# Fitting a nanobody to an acylphosphatase

How does a binder grip a surface where greasy side chains sit among acidic ones? Covering the hydrophobic groups is favorable, but stripping water from the neighboring charges has a cost. This site on an acylphosphatase from Bosea poses that problem across a helix and an adjacent strand. All structures and outcomes here come from a predictive model, so real binding may differ.

Target sequence: MNLHLIISGRVQGVGYRQWFCERARAAGAAGWVRNRADGTVEAVLSGPTDIIEMLAVDAFEGPPGAGVEDIYRSEADASLLGAPGRSFVIAPSV

Starting nanobody: EVQLVESGGGLVQAGGSLRLFCAASGFTVSESTVAWLRQAPGKRREWVALITETSLLLYADSVKDRFTISRDNAKNTVSLQMNSLKPEDTAIYFCARLIWDERPLWGQGTQVTVSS

Co-folded model of the target and the binder:
Amino acid sequence: MNLHLIISGRVQGVGYRQWFCERARAAGAAGWVRNRADGTVEAVLSGPTDIIEMLAVDAFEGPPGAGVEDIYRSEADASLLGAPGRSFVIAPSV
Amino acid sequence: EVQLVESGGGLVQAGGSLRLFCAASGFTVSESTVAWLRQAPGKRREWVALITETSLLLYADSVKDRFTISRDNAKNTVSLQMNSLKPEDTAIYFCARLIWDERPLWGQGTQVTVSS
Repeated sequence: MNLHLIISGRVQGVGYRQWFCERARAAGAAGWVRNRADGTVEAVLSGPTDIIEMLAVDAFEGPPGAGVEDIYRSEADASLLGAPGRSFVIAPSV
Repeated sequence: EVQLVESGGGLVQAGGSLRLFCAASGFTVSESTVAWLRQAPGKRREWVALITETSLLLYADSVKDRFTISRDNAKNTVSLQMNSLKPEDTAIYFCARLIWDERPLWGQGTQVTVSS
């Protein structure tokens, strides 16, 4: 399953990317997470469907101090995916 | 016209059971992922259980083996059977529709209070 998330709310400056990256790595998902200039957090997830569905709803929790308002979900394009076998990483902000 | 309405919350003693219902109108529950999430006072919102359009069922570790999610297509509802309730399960419970290429749809929530 390849999932693209746009996460809205109080999600920047609260440790969200680090929090999400740790959970994605612990679950064994591939992909990346980054900040966007519009104040959202963007994530791309790749892995078994049960793991990716779990991470997608786990994203509503966030770290202490976060306030997730919305998560827009779409299918991740193959061009957004990293190289096979790579672990989950924090990507440069855009 | 599209909405979710939760019901079935209330006050219950520790060790007791409750069944929550999430009634959908304006869409068919089997066409999307429906999730239960909960939020206790002063805590972050956390996921509890979900059922996908392909009938994949997932549970948070804290409720696994105590809670059961199910879907009734004839009634257009998703339910959450909650057994062996603990004071830590006290929260407002929300259902949400998670669908491709759209924002989530949330219900208003139903209060569950578990007393010792």

Numbering is sequential along each chain, not by an antibody scheme. Initially, the binder's CDR2 loop meets the target helix around D50 and E53, while its framework covers target V57 and F60. The CDR3 loop follows the target strand from D70 to E75. Each variant builds on, and is compared with, the best design so far.

## L56N

Binder L56, in CDR2, rests against target D50. What happens with a polar asparagine here?

The variant ranks far worse. N56 only grazes D50, and other contacts shift, with binder L37 leaving target F60 and binder L50 leaving target V57. That wider rearrangement may matter more than polarity itself.

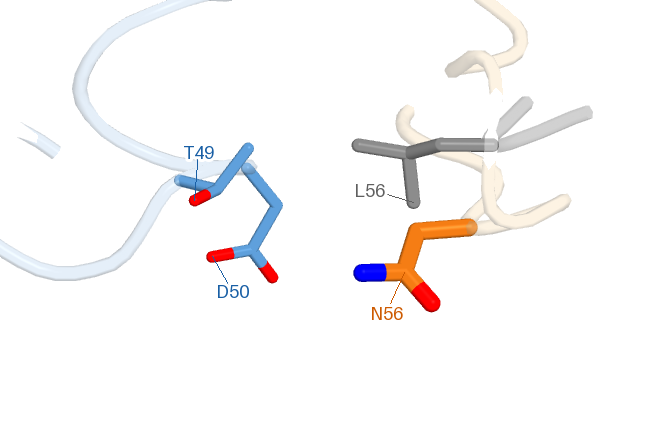
L56N beside target T49 and D50, with the old side chain gray, the new one orange and target residues blue. Here and below, any dashes link polar atoms that lie close in one sampled model; the text follows the consensus of the predictions, so the two can differ.

## T52H, L98E, D101F and E102Q

Binder T52 touches target E53, while in CDR3, L98 meets target F60, D101 hydrogen-bonds to target Y72 and R73, and E102 skims the strand. How does replacing all four fare?

It ranks far worse, and the model cannot place the binder reliably. A charge beside F60 is a plausible cost, but no substitution is isolated.

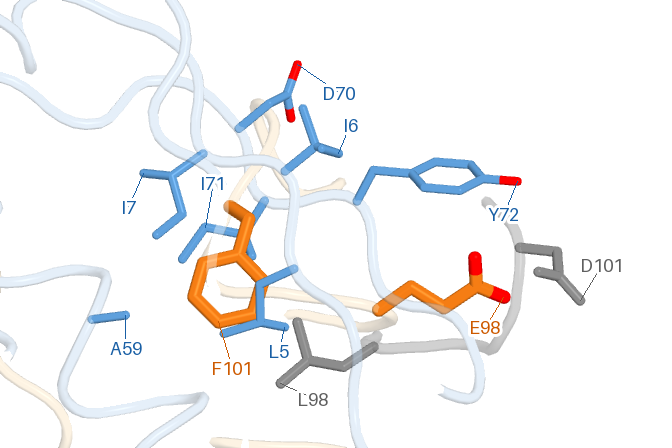
D101F and L98E overlaid on the earlier pose, near target I6, A59, D70, I71 and Y72.

## A35W and L58I

Binder A35, in CDR1, just reaches target V57, and L58, in CDR2, lies against target D50. Do tryptophan and isoleucine suit these spots?

The pair is expected to reduce affinity sharply. No dependable binding arrangement emerges. Tryptophan may be too bulky, though isoleucine's different branching could also contribute.

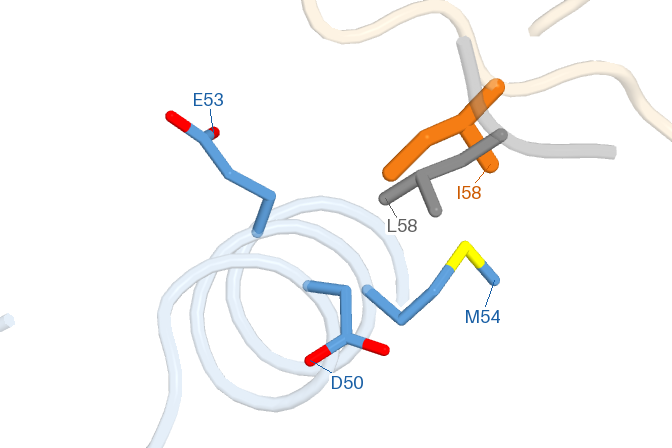
L58I with target D50, E53 and M54.

## D101N and R103H

Binder D101 makes backbone hydrogen bonds with the target strand, and R103 forms a salt bridge with target D70. What if both become largely neutral?

This variant ranks better, and both substitutions carry forward. N101 keeps the backbone bonds, while H103 hydrogen-bonds to D70 and leans on target Y72. Either the added ring contact or the removal of an aspartate near an acidic surface could explain the gain.

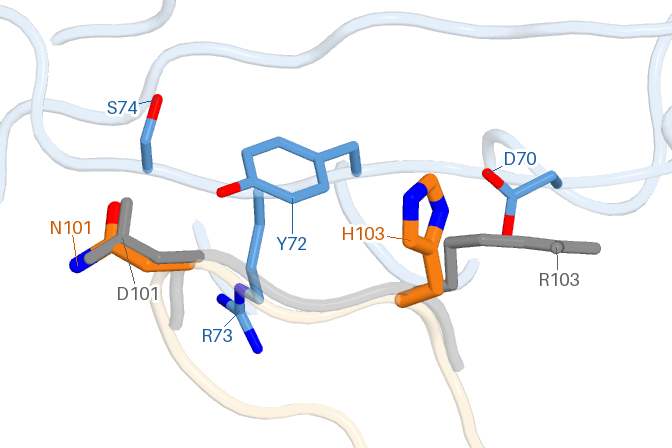
D101N and R103H with target D70, Y72, R73 and S74.

## L98H, W100T, N101H and E102V

Binder L98 touches target F60, W100 covers target M1, L3, S74 and E75, and N101 and E102 sit by target Y72 and R73. What comes of rewriting this stretch?

The result ranks worse. H98 and H101 add hydrogen bonds, but T100 no longer reaches M1 or L3, and binder L37 loses F60. Burying a polar histidine may cost more than its bonds repay, although the effects cannot be separated.

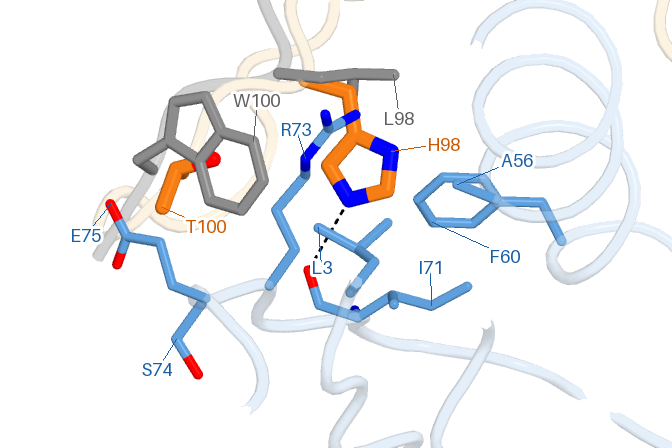
W100T and L98H with target L3, A56, F60, I71 and R73 to E75.

## L56F, L58F, N101S and P104H

Binder L56 and L58 share target D50, with L58 also touching target M54. N101 bonds to the strand, and P104 meets target F60 and I71. Can these positions take three aromatic rings and a serine?

Predicted affinity falls steeply, and the binder's placement becomes uncertain. Crowding by the larger rings is one possible cause.

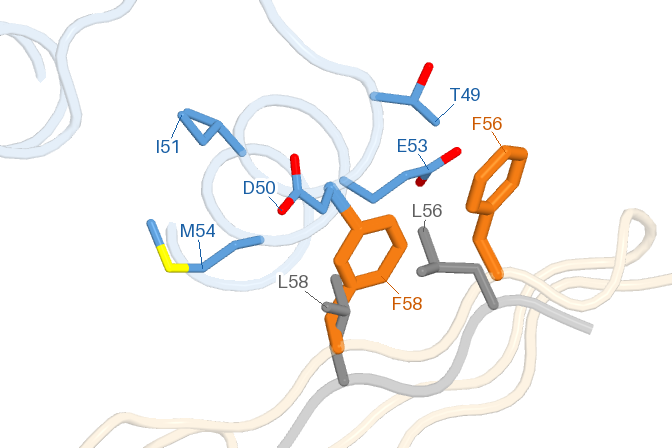
L58F and L56F with target T49, D50, I51, E53 and M54.

## E102D

Binder E102 only brushes target Y72 and R73. Does shortening it by one carbon matter?

It does: the variant ranks better and becomes the best design so far. D102 gains a backbone-to-backbone hydrogen bond with R73, which binder L98 now touches too, while binder P104 loses target I71. Since the charge is unchanged, the shorter side chain probably helps the loop settle against the strand.

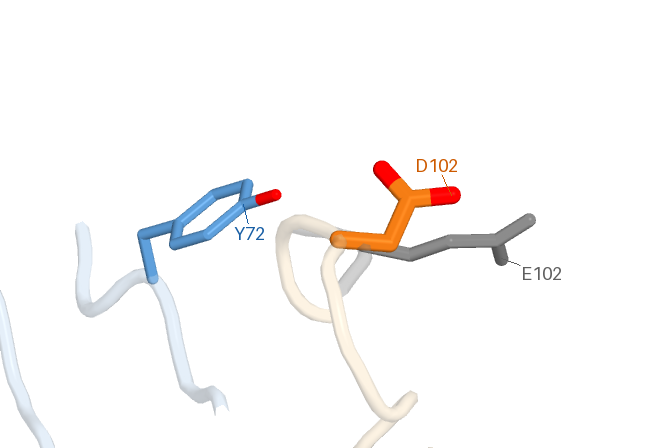
E102D beside target Y72.

## T52Y

Binder T52 sits against target E53 on the helix. How does tyrosine compare?

It ranks far worse, even though Y52 keeps that contact and also reaches target T49. The contacts do not explain the drop, but a large ring may be hard to accommodate here.

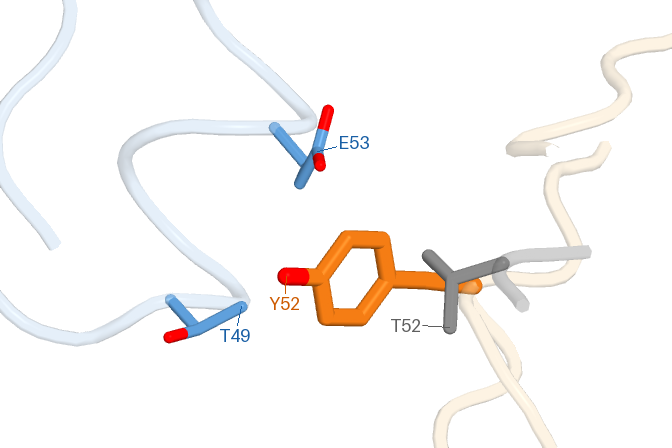
T52Y with target T49 and E53.

## L56I

Binder L56 now touches target T49 and D50. What does its isomer isoleucine do?

The ranking is essentially unchanged, so leucine stays. I56 keeps T49 but loses D50, while binder T33 picks up target E53. This position's contact with D50 appears dispensable.

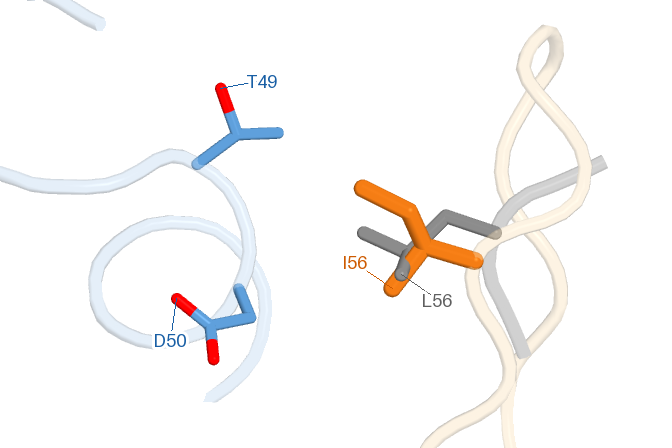
L56I with target T49 and D50.

## T33V, L50P, L58V and N101K

Binder T33 grazes target E53 and R73, L50 touches target E53 and V57, L58 meets target D50 and M54, and N101 bonds to the strand. What follows from changing all three CDRs together?

A large loss of affinity is predicted, with no clear docking position. Proline removes a backbone hydrogen-bond donor and could distort the start of CDR2, but the other substitutions may share the blame.

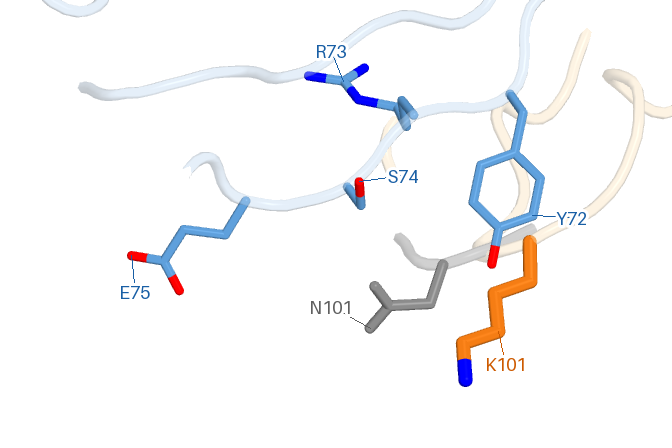
N101K overlaid on the earlier pose, with target Y72, R73, S74 and E75.

## L58Y

Binder L58 nestles against target D50 and M54. Can tyrosine play the same part?

The variant ranks far worse. Y58 touches the same residues and binder W47 gains a hydrogen bond to target D58, but binder L56 loses D50. The ring may disturb how CDR2 sits on the helix, though these modest changes leave the cause unclear.

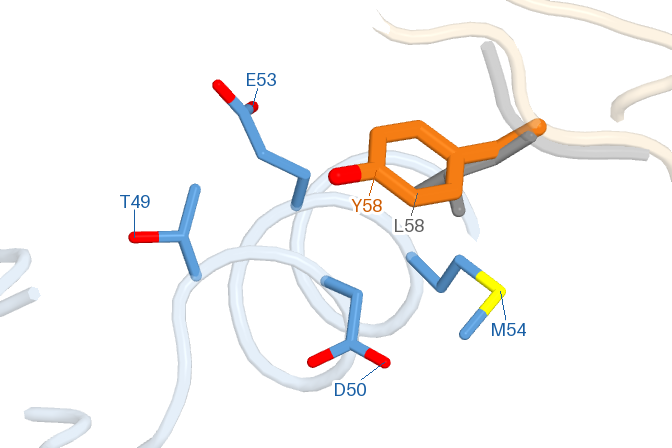
L58Y with target T49, D50, E53 and M54.

## L50H

Binder L50 lies across target E53 and V57. What is the effect of histidine?

This substitution alone is expected to reduce affinity greatly, and the model finds no convincing complex. A rigid, polar ring is probably a poor partner for valine's hydrocarbon surface.

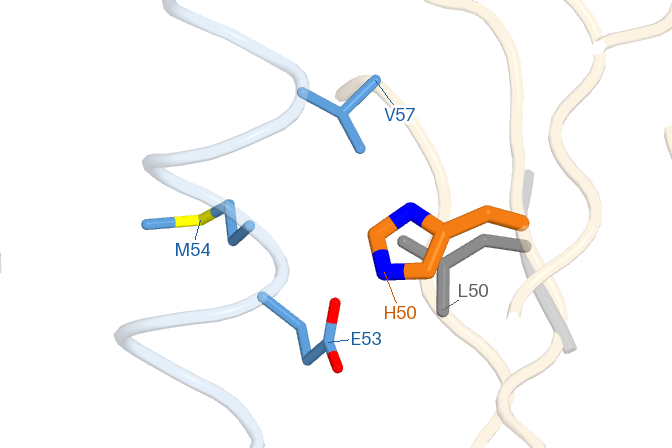
L50H with target E53, M54 and V57.

## L98A

Binder L98 spans target F60 and R73. What happens when it is trimmed to alanine?

The design ranks worse. A98 still touches R73 but no longer reaches F60, and new contacts from binder T33 and W100 do not compensate. Hydrophobic bulk against F60 seems to matter.

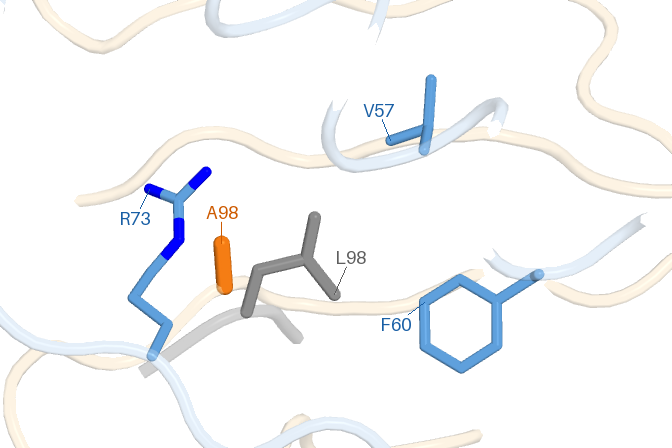
L98A with target V57, F60 and R73.

## L56E and W100L

Binder L56 contacts target T49 and D50, while W100 spreads over target M1, L3, S74 and E75. How do glutamate and leucine fare in their places?

They rank about the same and are not kept. E56 merely brushes T49, L100 retains only S74, and binder D102 loses its bond to target R73. New contacts from binder T33 and P104 may offset these losses, and neither original side chain looks essential.

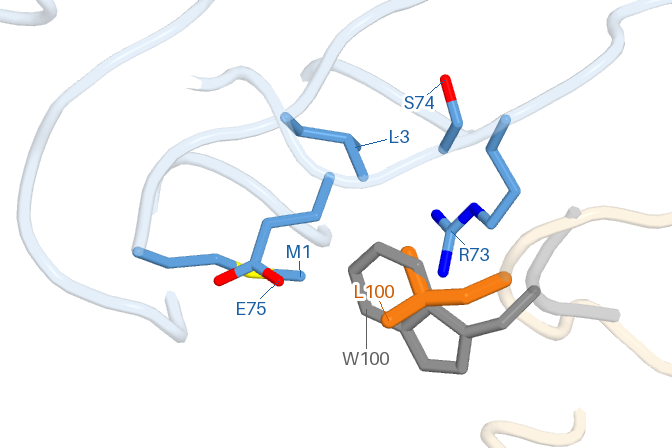
W100L with target M1, L3, R73, S74 and E75.

## D102I

Binder D102 pairs its backbone with that of target R73. Does isoleucine change anything?

It ranks worse. The backbone bond disappears, as does binder L98's contact with R73. Isoleucine branches close to the backbone and may favor a different loop shape from aspartate.

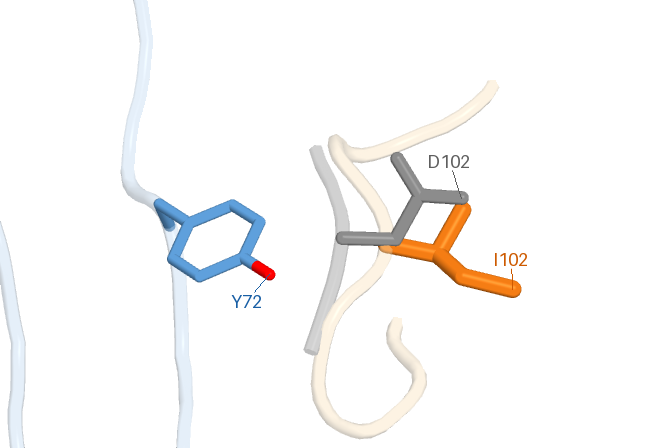
D102I beside target Y72.

## S32Y, L98F, W100L and H103Y

Binder S32, in CDR1, has no lasting target contact. L98 touches target F60 and R73, W100 covers the patch around target L3 and S74, and H103 meets target D70 and Y72. What does redistributing the aromatic rings do?

It is expected to enhance affinity, and all four substitutions carry forward. F98 adds target V57, Y103 lies along target D70, I71 and Y72, and binder W106 now supplies a hydrogen bond to D70. L100 touches R73 and S74, while Y32 makes no steady contact. Fuller packing by F98 and Y103 is a reasonable explanation, but neither is tested alone.

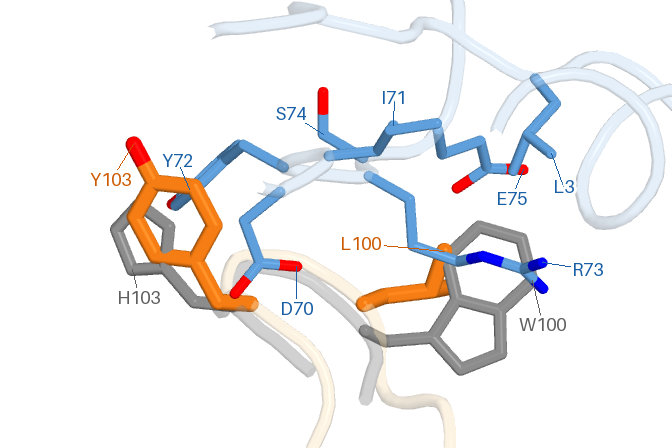
W100L and H103Y with target L3 and D70 to E75.

## L58Y and F98M

Binder L58 touches target D50 and M54, and F98 bridges target V57, F60 and R73. Where do tyrosine and methionine leave the design?

It ranks far worse. Y58 loses D50, M98 loses F60, and binder L50 and T52 both leave target E53. L58Y is already strongly unfavorable alone, so methionine's share is uncertain.

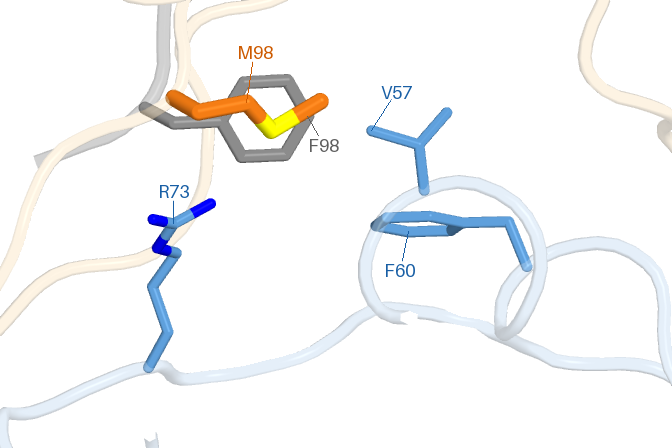
F98M with target V57, F60 and R73.

## The resulting design

The best design overall carries S32Y, L98F, W100L, D101N, E102D and R103Y. It ranks far better than the start, and its interface is predicted with confidence.

Final sequence: EVQLVESGGGLVQAGGSLRLFCAASGFTVSEYTVAWLRQAPGKRREWVALITETSLLLYADSVKDRFTISRDNAKNTVSLQMNSLKPEDTAIYFCARFILNDYPLWGQGTQVTVSS

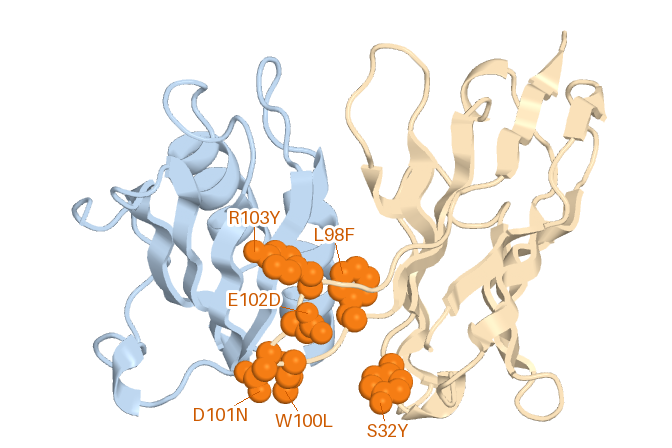
The whole complex, with the target pale blue, the binder pale orange and side chains that differ from the start as orange spheres.

## What this target wants

The predictions favor hydrophobic cover for target M54, V57 and F60. Binder L37, W47 and W106 provide it from the framework, alongside a salt bridge from binder R44 to target E61, though none of these is varied. Leucines at binder positions 50 and 58 and a large nonpolar residue at 98, phenylalanine in the best design, complete that cover.

Along the target strand, the model favors backbone pairing with R73 through binder N101 and D102, with the clearest evidence for aspartate at 102. A ring at binder position 103 appears in both improved combinations, and the original salt bridge there seems unnecessary. Binder positions 56 and 100 allow some variation.

The predictions argue against histidine at binder position 50, tyrosine at 52 or 58, asparagine at 56, alanine at 98 and isoleucine at 102. Overall, they favor preserving CDR2's fit on the helix while refining the shape and packing of CDR3.